# Side-chain preferences of a minibinder against poly(3-hydroxybutyrate) depolymerase

A phenylalanine on one of the target's helices, with a tyrosine and other phenylalanines close by, is the most distinctive residue of the site examined here. The target is a poly(3-hydroxybutyrate) depolymerase from Rhodocyclales, and the sequence shown may be only one domain of it. The binder is a helical minibinder of 88 residues.

Target sequence: MSDIVITRKHTLGLRKARAAAERVAADLQARFDLVYTWSDSNSLVFDRPGVAGQLALARHEVALTVRLGLFYRPFRAALEDEIHAYFDREFAG

Starting binder: PSPEEAAAQEAALEEFLEALAEAFRSLPRRFRRRYRRRFRRLFRRLRRRFPGEPAEELRRLALLQRRLARIERSFEAIMEGFEELLDA

The two are predicted to dock like this:
């Protein structure tokens, strides 16, 4: 069961969506120490103790799921708000 | 745990608690006055209840606290979340 689930429509196309996703992931890594890797050309994985997630891209949609370890769950709402703000900036619309 | 591990865990816990206290002190006076007793109680509970977490994880929690508790609404949600965790 995921603690954060975000799905957004976008009109960027896959090339631009991949660039936007990497900018979001890089910001999350810099600010929250969330290490990411591309698991394939259209999926990012955040895989560390306490915080795990996946960002998946489609031509017209981006989807993110995050699971939080027990002691990270108090931050769920604040973190979700930050991610929505990143998605608003990068995937507008 | 080794004495070195226990010392690192204790230092990291204090770092997390200080990040929490610093965030509280940075909020408006009206908010601080309203929540002072609730915050003090939570702080004491966290100090008692967080034994045994690896130092690396406690440092990461301190980072999240410093980055995410910038406004009243976020701090309030974080307090509620820790209260729920401790009550379970």
């Amino acid at each position: 069961m995921s603690d954060i689930v975000i799905t957004r429509k976008h009109t960027l196309g896959l090339r631009k969506a991949r660039a936007a996703a990497e900018r979001v992931a890089a910001d999350l890594q810099a600010r929250f120490d969330l290490v990411y890797t591309w698991s394939d050309s259209n999926s990012l994985v955040f895989d560390r103790p306490g915080v795990a997630g996946q960002l998946a891209l489609a031509r017209h949609e981006v989807a993110l799921t995050v699971r939080l370890g027990l002691f990270y769950r108090p931050f769920r709402a604040a973190l979700e708000d930050e991610i929505h703000a990143y998605f608003d900036r990068e995937f507008a619309g | 745990p080794s004495p070195e591990e226990a010392a690192a865990q204790e230092a990291a816990l204090e770092e997390f608690l200080e990040a929490l206290a610093e965030a509280f002190r940075s909020l408006p006076r009206r908010f601080r006055r309203r929540y002072r007793r609730r915050f003090r109680r939570l702080f004491r509970r966290l100090r008692r209840r967080f034994p045994g977490e690896p130092a690396e994880e406690l440092r990461r929690l301190a980072l999240l606290q410093r980055r995410l508790a910038r406004i009243e609404r976020s701090f309030e949600a974080i307090m509620e979340g820790f209260e729920e965790l401790l009550d379970a």

All structures and binding effects described here are computational predictions, not measurements.

That central phenylalanine is the target's Phe75. In the starting design, the binder's third helix lies across it and across the target's Phe32, Phe71 and Tyr72, while the fourth helix reaches the target's Leu70, Pro74 and Asp81. Every edit is to the binder, and each variant is made from and compared with the current lead, the best design so far.

## The third helix against the aromatic patch

The first variant combines E57A with R70K and ranks far lower than the starting design. In that design, binder Glu57 forms a hydrogen bond with the target's Tyr72, and binder Arg70 sits in a loop near the like-charged target Arg31. Alanine cannot make the hydrogen bond, whereas lysine retains the positive charge, so the edit at 57 is the more likely cause. The two are not separated, however, and the variant has no reliable pose from which to read new contacts.

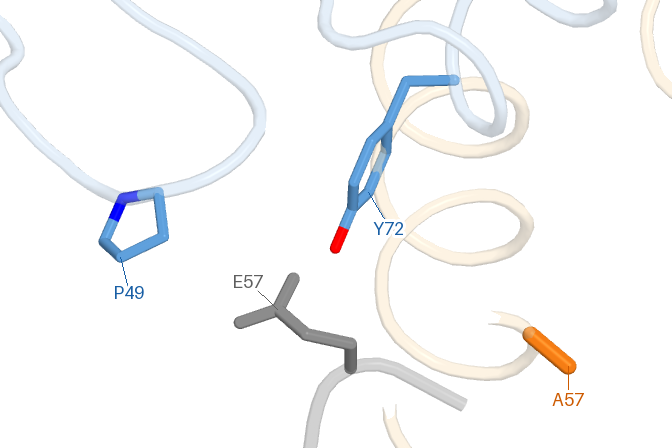
E57A is laid onto the lead's pose beside target Pro49 and Tyr72, with the old side chain in gray, the new one in orange and target residues in blue. Throughout, dashed lines are the polar contacts of just the one model drawn; the text counts only contacts that most of the models share.

L61N is predicted to bind far worse. Binder Leu61 rests against the target's Phe71, Tyr72 and Phe75, and with asparagine there the complex has no dependable predicted arrangement. A polar amide probably suits these rings poorly, since burying it costs hydrogen bonds to water that their surfaces do little to replace.

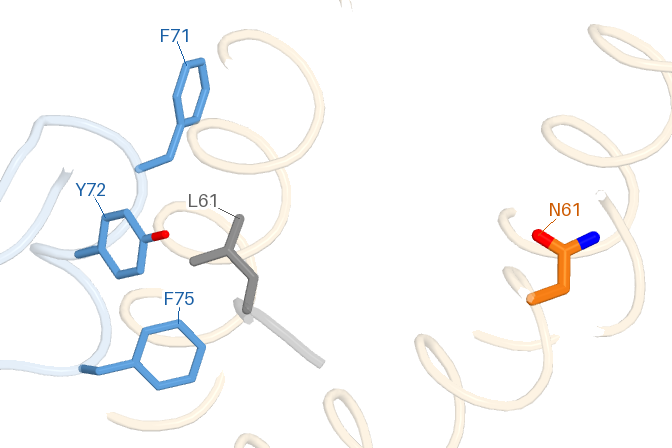
L61N is overlaid on the lead's pose with target Phe71, Tyr72 and Phe75.

E57I underperforms in silico by a wide margin. This single edit exchanges the glutamate that hydrogen-bonds to target Tyr72 for a branched hydrocarbon, and the binder's placement becomes uncertain. The starting design may depend on that bond to hold its position.

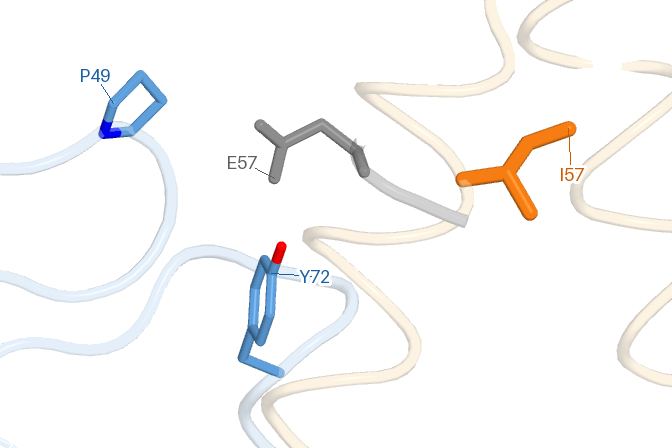
E57I is superimposed on the lead's pose near target Pro49 and Tyr72.

With E53Q and L64Q together, the design ranks far lower. Binder residue 53, in a loop, touches target Phe71 as either glutamate or glutamine, and Gln64 still lies against the target's Phe32, Tyr72 and Phe75, as leucine does. Elsewhere, binder Arg67 gains contact with target Arg31 and a hydrogen bond to the backbone of target Ala30, while binder Arg60 and Leu68 lose their packing with target Arg48 and Glu82, respectively. An amide among aromatic rings at 64 is a plausible cause, though neither edit is tested alone. Keeping the same neighbors evidently does not guarantee the same quality of fit.

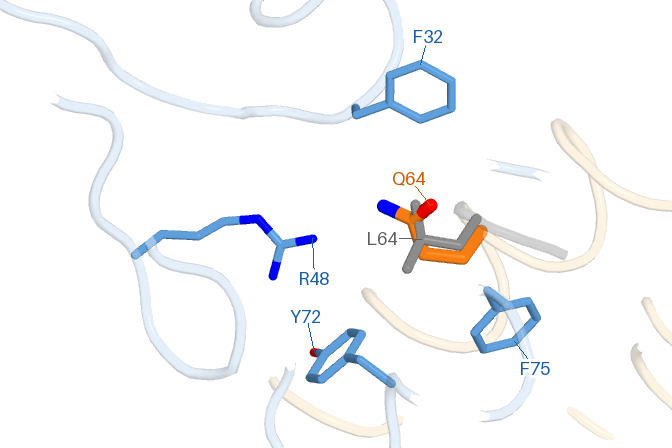
L64Q is shown with target Phe32, Arg48, Tyr72 and Phe75.

The E57L variant is predicted to bind much worse. Leucine cannot reproduce the glutamate's hydrogen bond to target Tyr72, and again no trustworthy pose emerges. On the starting sequence, nonpolar side chains of three different shapes give the same result, which points to the lost polar contact as the common factor.

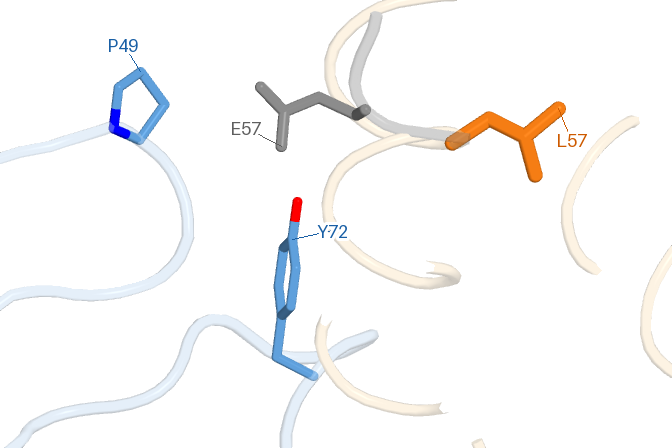
E57L is placed on the lead's pose next to target Pro49 and Tyr72.

## The fourth helix and the surroundings of target Phe75

F82D ranks far below the current lead, which is still the starting design. The ring of binder Phe82 covers the target's Pro74 and Phe75. Aspartate is shorter and charged, so it probably gives up that cover while bringing a carboxylate to a nonpolar surface. The prediction is too uncertain to assign it any contacts.

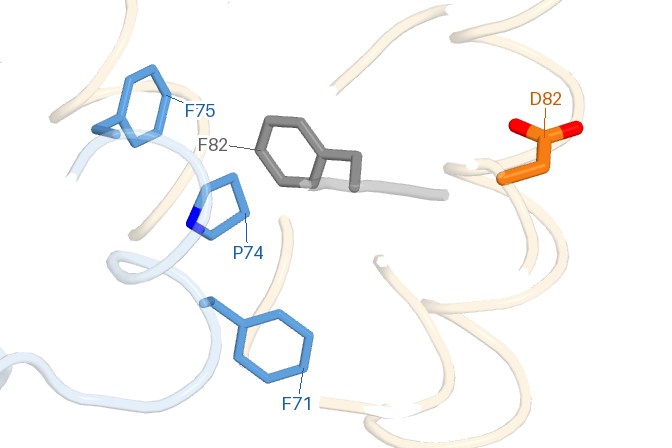
F82D is laid onto the lead's pose with target Phe71, Pro74 and Phe75.

L85F underperforms in silico. Binder Leu85 packs against the target's Leu70 and Phe71, and phenylalanine keeps both while also reaching target Pro74. Binder Arg67 additionally meets target Arg31, and binder Ile78 meets target Ala78. These gains do not explain the decline; the rigid ring may simply fit less comfortably than leucine.

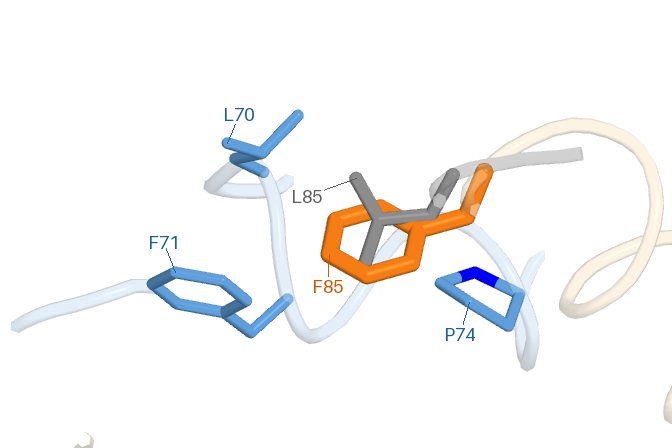
L85F is shown with target Leu70, Phe71 and Pro74.

Pairing Y35N with Q65V gives a variant that ranks higher. Binder position 35, in the second helix, has no consistent contact with the target as either tyrosine or asparagine. Position 65, in the third helix, touches target Phe75 before and after, but valine offers the ring a wholly nonpolar surface in place of a polar side chain. That is a reasonable source of the gain, although an indirect effect of Y35N cannot be excluded. Both edits are carried forward in the new lead.

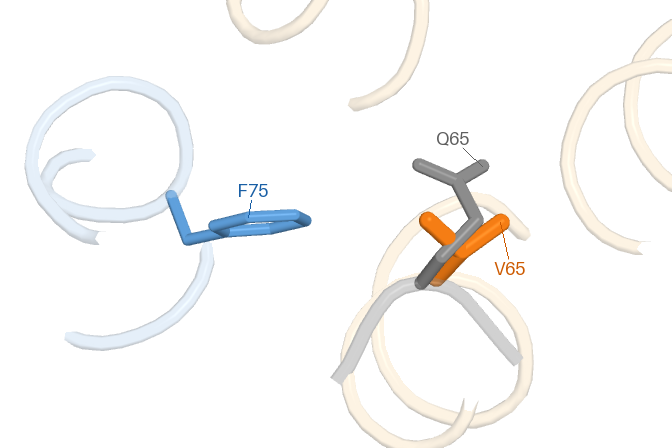
Q65V is shown beside target Phe75.

The variant carrying F50W and R73K ranks about level with the current lead. Tryptophan at binder position 50 leans on target Phe71 just as phenylalanine does, and lysine at binder position 73 preserves the salt bridge with target Asp81. Each edit conserves the chemistry of its contact, which is consistent with the unchanged ranking. Neither is retained.

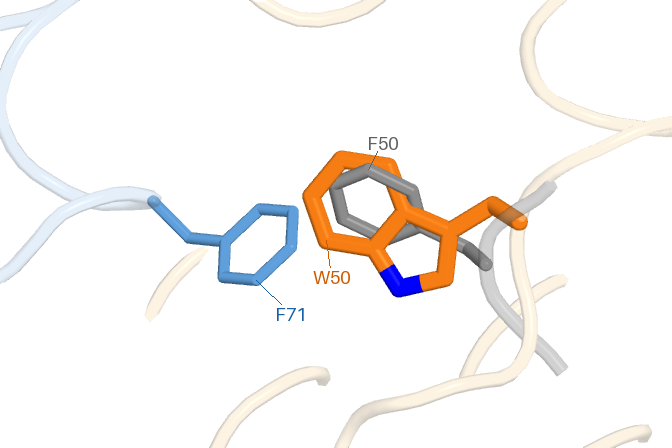
F50W is shown beside target Phe71.

F82Q is predicted to bind far worse than the current lead. Glutamine still reaches target Pro74 but loses the contact that binder Phe82 makes with target Phe75. Since a neutral amide fares badly here as well as aspartate, charge alone is unlikely to be the problem. The position appears to need a large nonpolar side chain that spans both target residues.

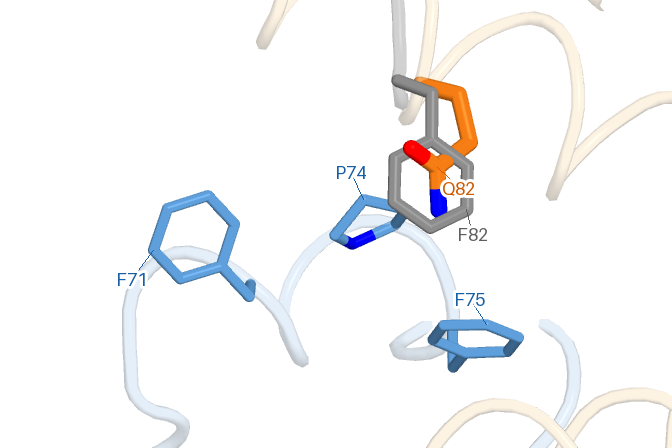
F82Q is shown with target Phe71, Pro74 and Phe75.

## The start of the third helix, near target Arg48 and Tyr72

E56D leaves predicted binding essentially unchanged. Binder Glu56 makes no persistent contact with the target in the current lead, and neither does the shorter aspartate. With the charge conserved and no interaction at stake, little change is to be expected, and glutamate stays.

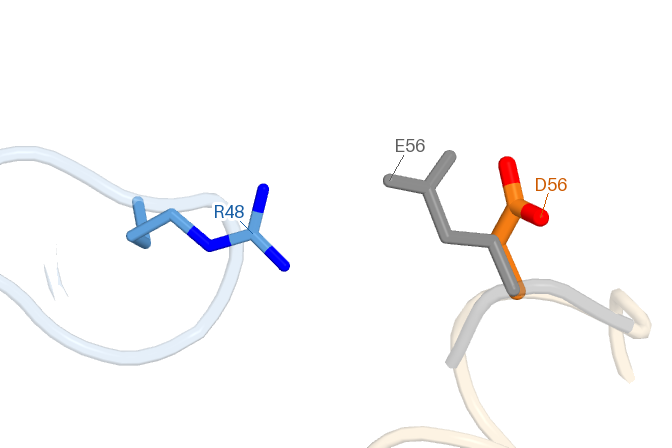
E56D is shown near target Arg48.

E57I, now made on the lead containing Asn35 and Val65, outperforms that lead in silico. Isoleucine gives up the hydrogen bond to target Tyr72 and instead packs against both Tyr72 and Phe71 of the target. Binder Glu56 comes into contact with target Pro49, and binder Arg60 gains a hydrogen bond to the backbone of target Phe32, while binder Leu64 loses touch with that phenylalanine. The edit is carried forward.

The same edit ranks far lower on the starting sequence, and the two backgrounds differ only by Y35N and Q65V. One interpretation is that this pair steadies the complex enough for the hydrogen bond to become dispensable, allowing nonpolar packing at 57 to pay off. The value of an edit can thus reverse with its context.

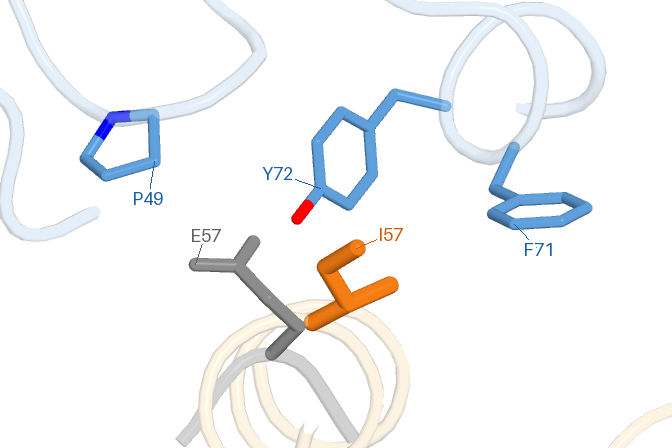
E57I is shown with target Pro49, Phe71 and Tyr72.

R60Y ranks higher than the current lead. Binder Arg60 forms a salt bridge with target Asp33 and hydrogen bonds to the backbone of target Phe32 and Asp33, but it also lies close to the positive charge of target Arg48. Tyrosine gives up the Asp33 interactions, keeps the Phe32 backbone bond and the packing on Arg48 and Tyr72, and adds packing on the target's Phe32 and Val51. Binder Leu61 meanwhile loses contact with target Phe71. Relief of charge repulsion and broader packing by the ring probably outweigh the lost salt bridge, and Tyr60 joins the lead.

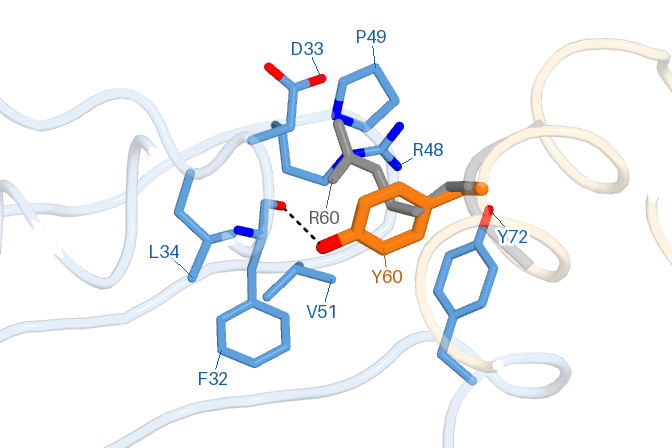
R60Y is shown with target Phe32, Asp33, Leu34, Arg48, Pro49, Val51 and Tyr72.

## The fourth helix near target Asp81

With R73G, the ranking is about the same. The salt bridge from binder Arg73 to target Asp81 disappears, and glycine makes no lasting contact in its place. Arginine, lysine and glycine all appear acceptable, suggesting that this ion pair contributes little, as is common where water competes for both charges. The lead keeps arginine.

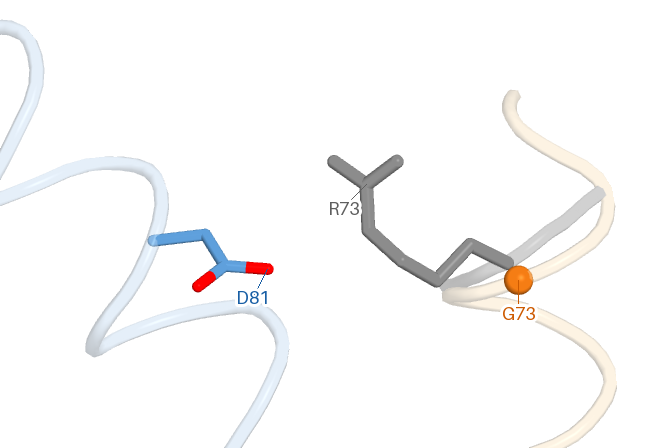
R73G is shown near target Asp81.

I57L together with A77W performs on a par with the current lead in silico. Leucine at binder position 57 meets the target's Phe71 and Tyr72 as isoleucine does, although binder Glu56 loses contact with target Pro49. Binder Ala77 only grazes the target's Pro74 and Ala77, whereas tryptophan lies against the target's Ala77, Ala78 and Asp81. The added surface brings no net gain, though opposing effects of the two edits could cancel, and neither is adopted. Leucine at 57, like isoleucine, seems tolerable here despite its result on the starting sequence.

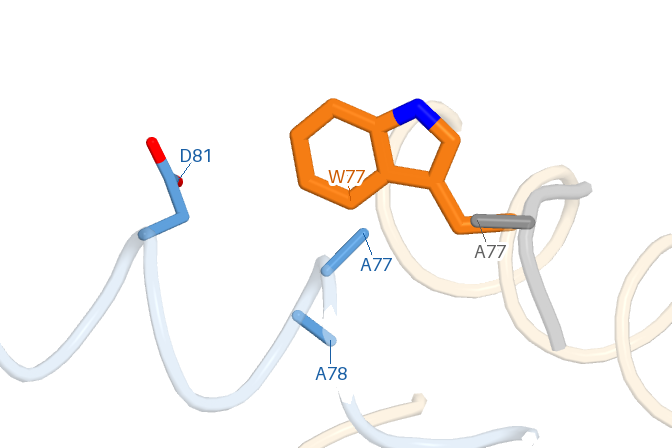
A77W is shown with target Ala77, Ala78 and Asp81.

## The third helix from target Arg48 to Phe75

A variant with Y60Q and V65A is predicted to bind worse. Glutamine at binder position 60 keeps only the contact with target Tyr72, losing the backbone hydrogen bond to target Phe32 and the packing on target Phe32, Arg48 and Val51. Alanine at 65 still touches target Phe75, with a smaller side chain. Binder Leu61 regains target Phe71 as binder Ile57 loses it. The losses at 60 are the most visible explanation and suggest that a neutral charge there is not sufficient, but V65A may share responsibility.

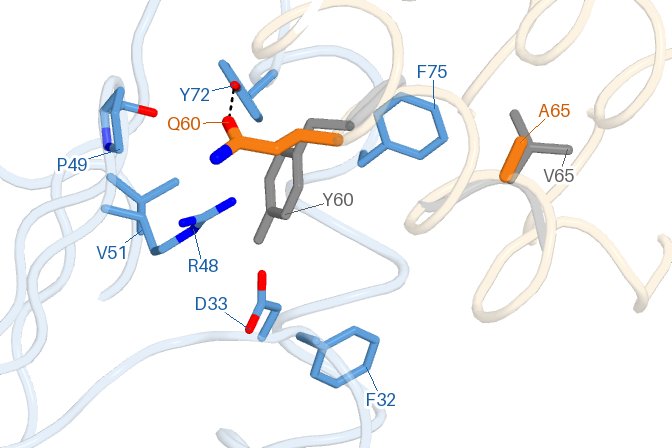
Y60Q and V65A are shown with target Phe32, Asp33, Arg48, Pro49, Val51, Tyr72 and Phe75.

E56G neither outperforms nor underperforms the current lead in silico to any clear degree. In this lead, binder Glu56 forms a salt bridge with target Arg48 and rests on target Pro49. Glycine gives up both and just brushes target Tyr72. As with aspartate earlier, the position seems to matter little, even now that it has a charged partner, and the edit is not kept.

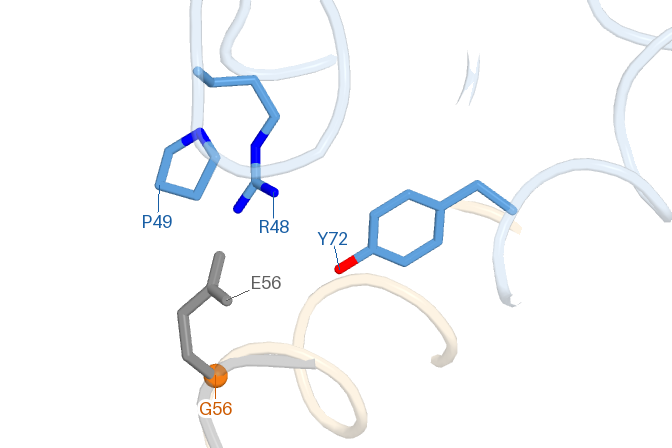
E56G is shown with target Arg48, Pro49 and Tyr72.

## The final interface

The best design overall carries Y35N, E57I, R60Y and Q65V. It ranks far higher than the starting design, and its interface is predicted with confidence.

Final binder: PSPEEAAAQEAALEEFLEALAEAFRSLPRRFRRRNRRRFRRLFRRLRRRFPGEPAEILRYLALLVRRLARIERSFEAIMEGFEELLDA

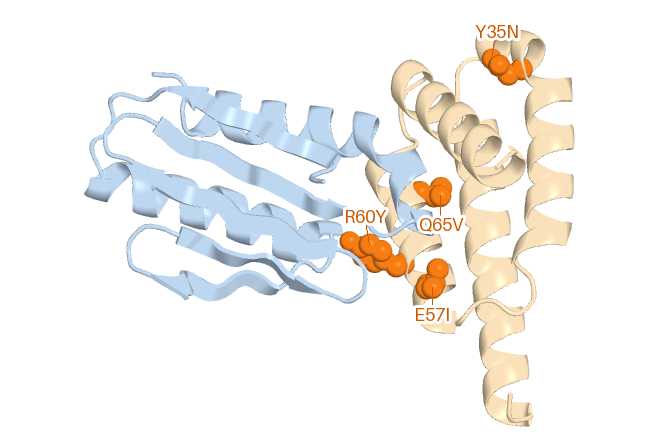
The whole final complex is shown with the target in pale blue, the binder in pale orange and the side chains that differ from the start as orange spheres.

The predictions favor a binder that covers the target's Phe32, Phe71, Tyr72 and Phe75 with nonpolar side chains. The clearest preferences are for binder Leu61 against target Tyr72 and Phe75, and for binder Phe82 across target Pro74 and Phe75. Leucine at 64 and valine at 65 are also favored, although that evidence comes from paired edits. Binder Leu63, Leu68 and Ile78 complete the modelled nonpolar face but are not varied.

At binder position 60, the predictions favor tyrosine, a neutral ring that packs beside target Arg48 and hydrogen-bonds to the backbone of target Phe32. At 57 they favor isoleucine, with leucine apparently tolerated, but only in designs that already carry Asn35 and Val65; on the starting sequence, glutamate is strongly preferred.

The edits to avoid are polar or charged replacements at binder positions 61 and 82, and probably at 64, along with enlarging Leu85 to phenylalanine. The salt bridges from binder positions 56 and 73 appear optional, and tryptophan at 50 or 77 shows no predicted benefit in the pairs tested. Well-fitted packing on the aromatic patch appears to count for more than extra contacts around its edge.